Scientist: The target is a bacterial transcriptional regulator: MELDDLRGHAESAAALLKSLANADRLLLLCQLMAGEKSVSELEALTGVRQPTLSQQLGVLRGEGLVATRRDGKWIYYSIASAEALAMLSALYALYCAPGKDEGGR

The starting nanobody, numbered sequentially along its chain, is: QLQLVESGGGLVQAGGSLRLSCTASGSTYAMGWFRQGPGKEREFVAVIFLKLGIAYYVDSVKGRFTISRDNAKNTLYLQMNSLKSEDTAVYYCAASESRRSSLAYWGKGTRVTVSS

Folding the sequences together gives this model.
């Protein structure tokens, strides 16, 4: 792999990591792995309150990590990025999974 | 434009196995499986990056489910072993066309019922 190609890949990866580098955004994304959720469901499940909740969801949507679906007056968020799903799966296994590698079995 | 067709769902006993298929009508970059159980939200199951062959799974299916592809048929598989009643769901295939693009393409789903 040429150095210029590797640099381009590194820049794309760094952009994704910057998008994920926030505890509130990670909590929101982890909940969305379990299924699409409304804003009120996300607030209840994560404890992230307004206005921070809307700000962080806006960041995630603007960066293409989540998508929205309207169902009447309700707006539901879901994960839209395969790369985000891959990173969250790894992070969940390392930090959050029941039966953690070092402690659970 | 890009169409995904799932198949292989059915009724199976707990502890049993089933293989789902998803055939894509065109080029894909990443493909994945999602599921929606009775009274539940649609949740992530597995994703694979087709050129890399690298796969990721939700923790609850690790060691039991394997995602793979058939090079000749443009078909993604989900091999489901040691099935449990909580695996009962409609399974959906989803895909993206390119790096960092949305998982915007979805199949209509195939039903899996696991009975005790």

Colleague: All structures and outcomes here are computed predictions, with no binding measurements behind them.

Scientist: Is Tyr56→Trp in the nanobody a good idea or a bad one for binding?

Colleague: A bad one; predicted binding drops. Tyr56 rests against the target's helical Ala86 and Ser89, whereas the tryptophan variant has no reliable placement. The larger ring may fit poorly against that helix.

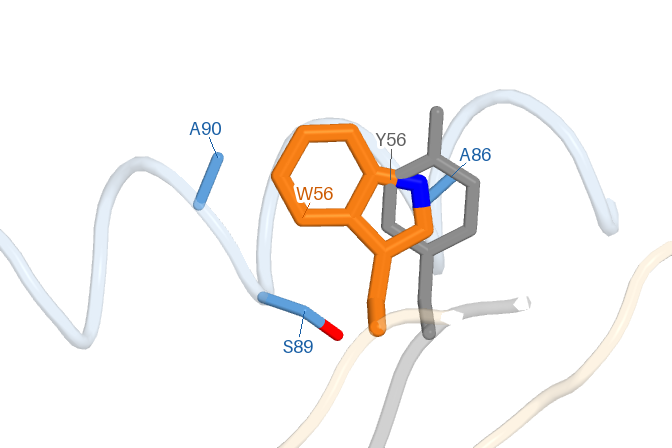
Tyr56→Trp, with the old side chain gray, the new one orange, and target Ala86, Ser89 and Ala90 blue. The close-ups each come from a single predicted structure, whose polar contacts are dashed; the description keeps to bonds found in a majority of the models.

Scientist: Is binding preserved, improved or reduced following Ser102→Trp?

Colleague: Reduced, the prediction says. Ser102 only grazes target Ala80, and with tryptophan the binding arrangement becomes uncertain. There may be too little room for a rigid double ring.

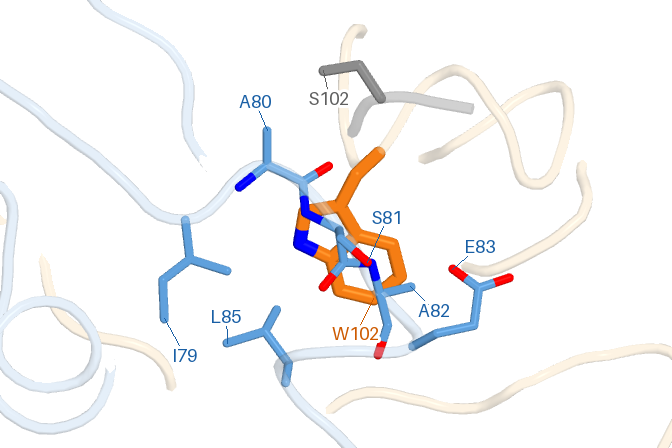
Ser102→Trp, overlaid on the earlier design's pose, near target Ala80, Ser81 and Ala82.

Scientist: Does the variant with Tyr29→Phe and Leu103→Trp bind less or more avidly than the best design so far?

Colleague: Less avidly, as modelled. Tyr29 hydrogen-bonds to target Glu83, while Leu103 makes a backbone-to-backbone hydrogen bond with target Ala80 and leans on Ala82. The variant cannot be placed confidently. The missing hydroxyl, the added bulk or both could be responsible.

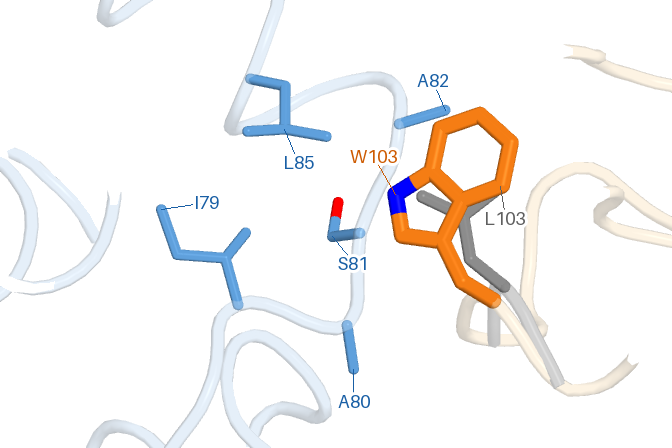
Leu103→Trp, overlaid on the earlier design's pose, near target Ala80, Ala82 and Leu85.

Scientist: Would Arg100→Leu make binding weaker or stronger?

Colleague: Probably neither; predicted binding is roughly equal, so arginine stays. Leucine loses arginine's hydrogen bond to the backbone of target Ser12, but keeps its own backbone bond to target Glu83 and packs against that residue. Binder Tyr29 also loses its bond to Glu83, so gains and losses may cancel.

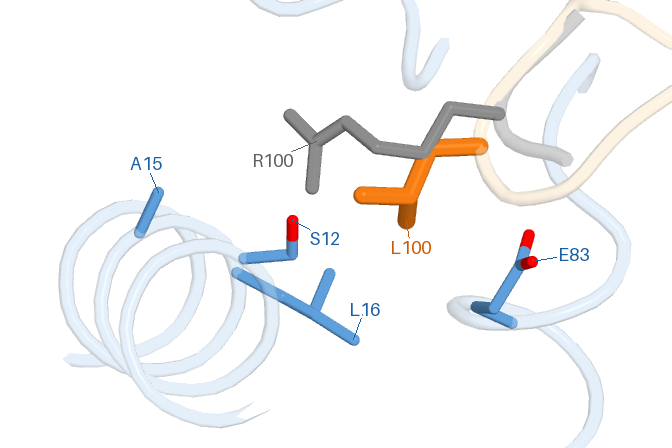
Arg100→Leu, with target Ser12, Ala15, Leu16 and Glu83.

Scientist: What about Leu103→Phe: good idea or bad?

Colleague: Bad; computed affinity falls. Leucine's contacts with target Ala80 and Ala82 give way to an uncertain complex. Since this mutation comes alone, it suggests that a branched aliphatic side chain suits the spot better than an aromatic ring.

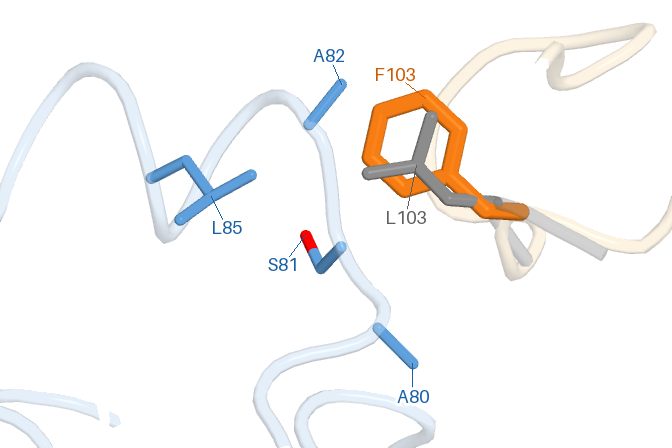
Leu103→Phe, with target Ala80, Ala82 and Leu85.

Scientist: Does Leu52→Ser preserve, improve or reduce binding?

Colleague: It improves predicted binding and is carried forward. Neither residue touches the target consistently, although binder Tyr29 gains packing against target Glu83. The effect may be indirect, since contacts at position 52 don't explain it.

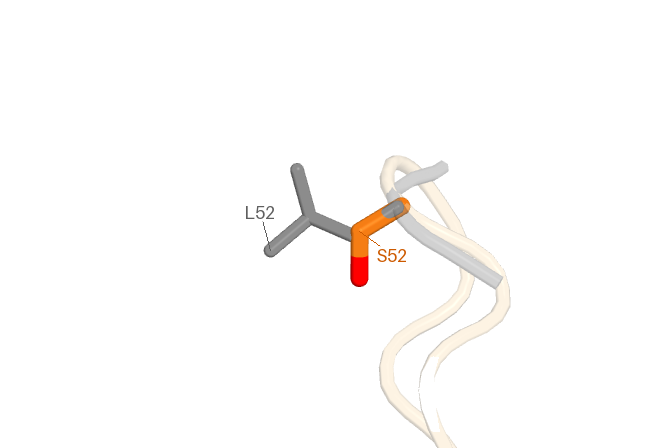
Leu52→Ser, with no target residue close enough to draw.

Scientist: Does the Val47→His variant bind less or more avidly?

Colleague: Far less avidly, by prediction. Val47 lightly brushes target Ala82 and Leu85, and histidine leaves no dependable binding arrangement. A larger, polar ring probably suits this nonpolar patch poorly, however minor the original contact looks.

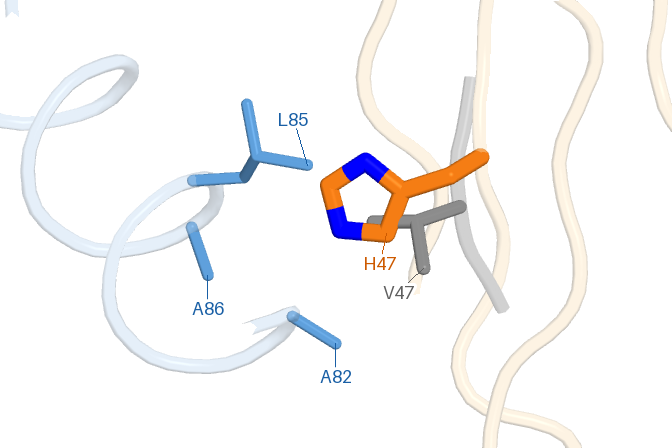
Val47→His, with target Ala82, Leu85 and Ala86.

Scientist: Would the Phe49→Arg variant be weaker or stronger?

Colleague: Much weaker binding is expected. Phe49 lies across target Ala82, Glu83 and Ala86, while the arginine variant has no convincing placement. Pairing with Glu83 might seem attractive, but a flat, nonpolar ring probably covers the alanines better.

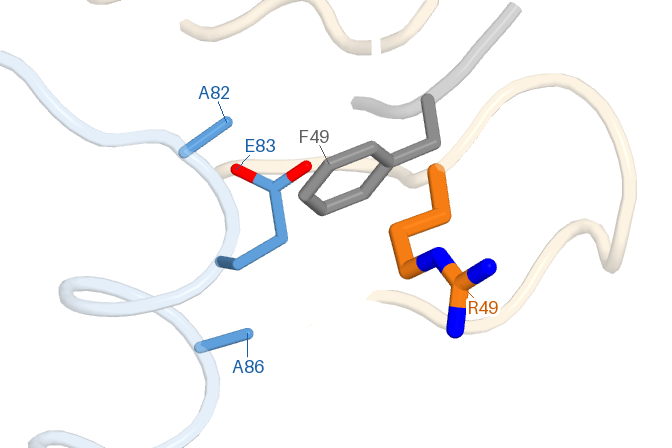
Arginine replacing Phe49, with target Ala82, Glu83 and Ala86.

Scientist: Is combining Arg99→Ser with Leu103→Gly a good idea?

Colleague: No, predicted binding drops sharply. Arg99 hydrogen-bonds to target His9, and Leu103 bonds to target Ala80's backbone while nestling against Ala80 and Ala82. With both shortened, the complex is uncertain. Serine may not reach, and glycine has no side chain to pack, but their effects can't be separated.

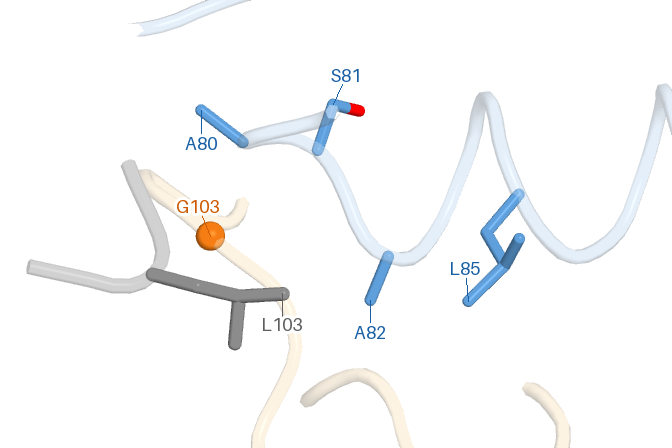
Leu103→Gly, with target Ala80, Ala82 and Leu85.

Scientist: Is binding preserved, improved or reduced after Arg100→Gln?

Colleague: Preserved in the prediction, and the best design so far is unchanged. Arginine and glutamine both hydrogen-bond to target Glu83 through their backbone, which may be why the swap matters little.

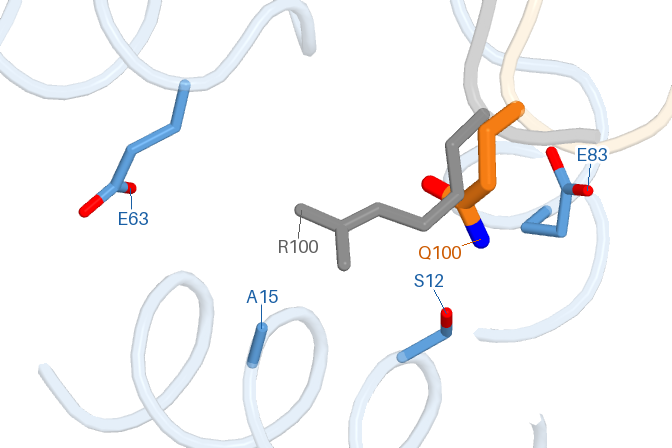
Arg100→Gln, with target Ser12, Ala15, Glu63 and Glu83.

Scientist: With Ser96→Ala and Arg100→Gly together, does the nanobody bind less or more avidly?

Colleague: More avidly, as computed, and both are kept. Position 96 has no consistent target contact before or after, and Gly100 retains the backbone bond to target Glu83. The contacts don't explain the gain, and neither mutation can be credited alone.

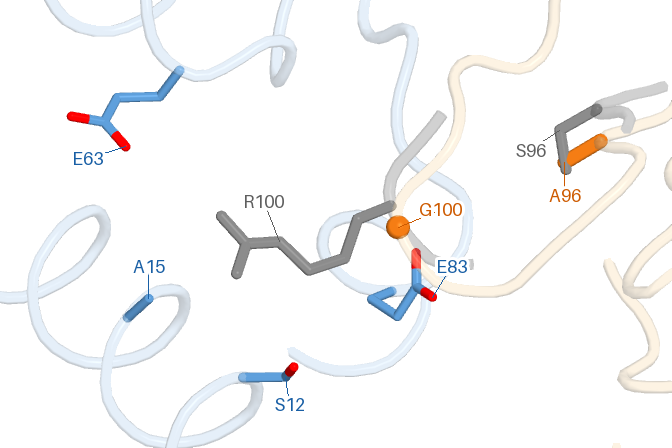
Arg100→Gly and Ser96→Ala, with target Ser12, Ala15, Glu63 and Glu83.

Scientist: Would Ser102→Gly plus Leu103→Trp weaken or strengthen binding?

Colleague: Weaken it, according to the prediction. Gly102 skims target Ala80 as serine does. Trp103 packs against target Ala80, Ala82 and Leu85, but lacks leucine's backbone bond to Ala80. Binder Gly100 also loses its bond to target Glu83, though binder Tyr57 gains a backbone bond to target Ser89. Broader packing may not make up for the loop's lost hydrogen bonds.

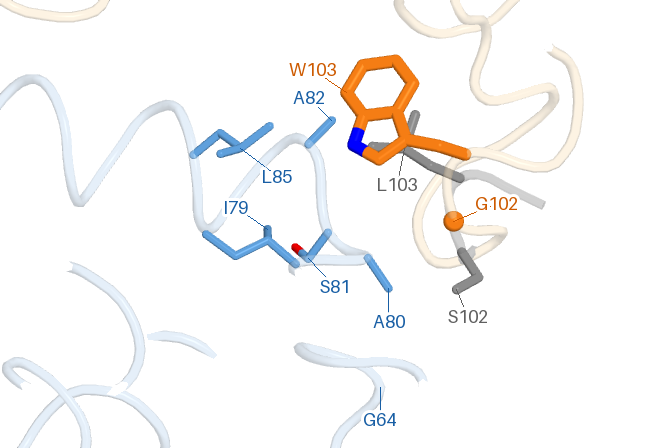
Leu103→Trp and Ser102→Gly, with target Gly64, Ala80, Ala82 and Leu85.

Scientist: Ser52→Leu with Leu103→Trp: good idea or bad?

Colleague: Bad; modelled affinity falls steeply. Ser52 has no steady target contact, Leu103 holds target Ala80 and Ala82, and the variant finds no reliable position. It undoes a favorable mutation and adds bulk at 103, so both may contribute.

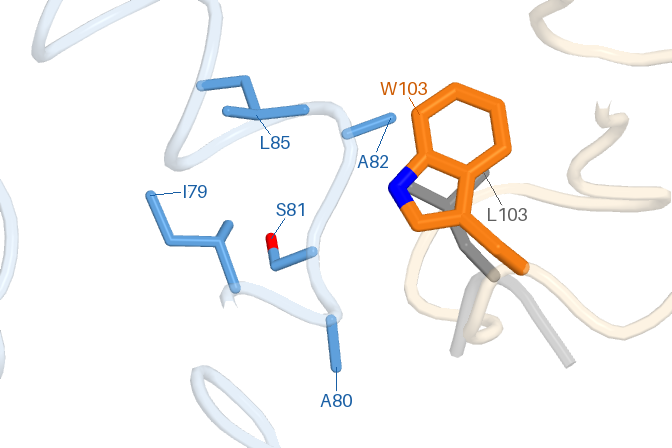
Leu103→Trp, with target Ile79, Ala80, Ala82 and Leu85.

Scientist: Does Tyr56→Phe leave binding preserved, improved or reduced?

Colleague: Improved, by prediction, so it joins the best design so far. Phenylalanine sits against target Ala86 and Ser89 just as tyrosine does. The ring seems sufficient, and dropping the hydroxyl may lower the cost of shedding water there.

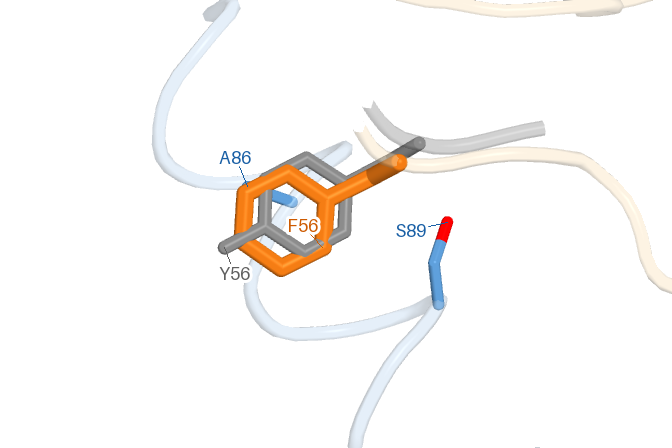
Tyr56→Phe, with target Ala86 and Ser89.

Scientist: Does the Phe49→Lys variant bind less or more avidly?

Colleague: Far less avidly, as modelled. The ring's packing against target Ala82, Glu83 and Ala86 gives way to an uncertain complex. As with arginine, a flexible, charged chain seems a poor substitute for an aromatic face.

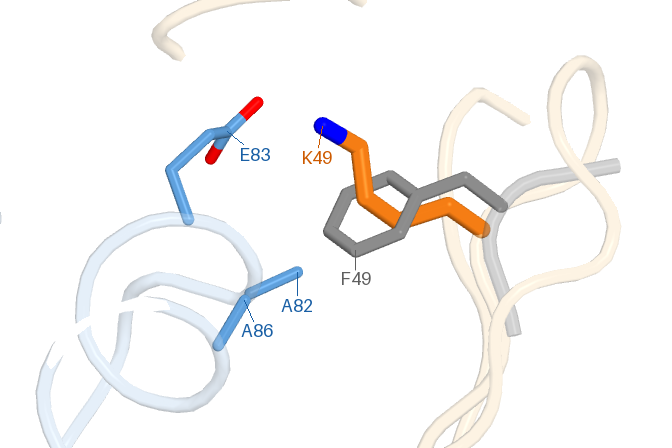
Phe49→Lys, with target Ala82, Glu83 and Ala86.

Scientist: Would Ser102→Gln make binding weaker or stronger?

Colleague: Stronger, the prediction says, and it is kept. Where serine only brushes target Gly64 and Ala80, glutamine hydrogen-bonds to the backbones of target Gly64 and Val66 and rests on Ala80. Its longer reach and amide tip probably provide bonds that serine is too short to make.

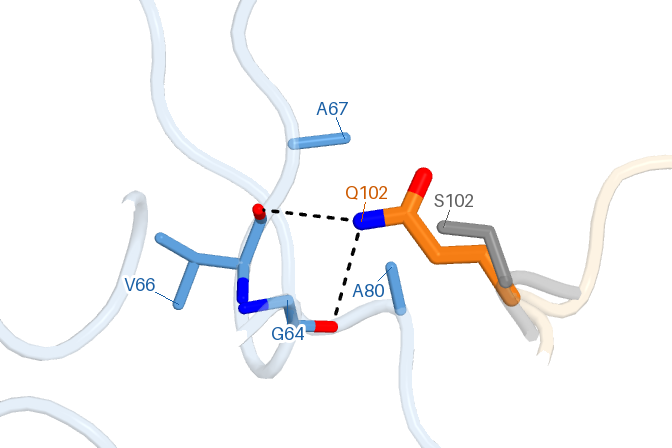
Ser102→Gln, with target Gly64, Val66, Ala67 and Ala80.

Scientist: Which design ranks best overall?

Colleague: The one carrying Leu52→Ser, Tyr56→Phe, Ser96→Ala, Arg100→Gly and Ser102→Gln. It ranks far above the start and has a confidently predicted interface. Its sequence is: QLQLVESGGGLVQAGGSLRLSCTASGSTYAMGWFRQGPGKEREFVAVIFLKSGIAFYVDSVKGRFTISRDNAKNTLYLQMNSLKSEDTAVYYCAAAESRGSQLAYWGKGTRVTVSS

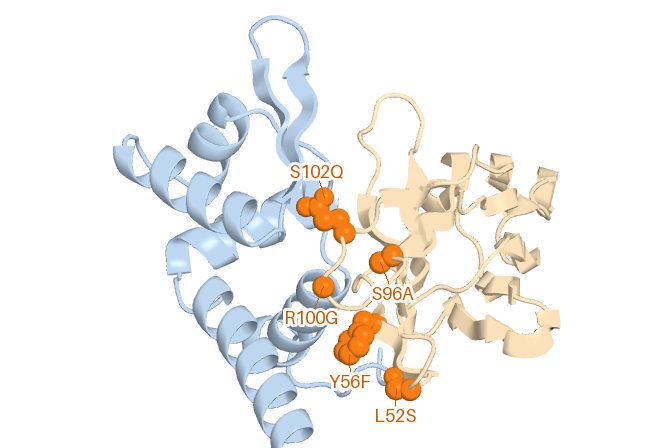
The final complex, with the target pale blue, the binder pale orange, and side chains that differ from the start as orange spheres.

Scientist: So what does this target want from a binder?

Colleague: The predictions favor well-sized nonpolar side chains against the target helix bearing Ala82, Leu85 and Ala86. On the binder, that means phenylalanine at 49 and 56, valine at 47 and leucine at 103. Binder Phe34 and Phe44 also meet target Leu85, though neither is varied.

Around that patch, they favor hydrogen bonds: binder Gln102 to the target backbone at Gly64 and Val66, binder Tyr29 to Glu83, and binder Arg99 to His9. The binder's backbone at 44, 100 and 103 bonds to target Met33, Glu83 and Ala80 respectively. Position 100 tolerates several side chains, with glycine favored alongside Ala96, and serine is preferred to leucine at 52.

They argue against positive charge at binder position 49, histidine at 47, tryptophan at 56 or 102, and aromatic rings at 103.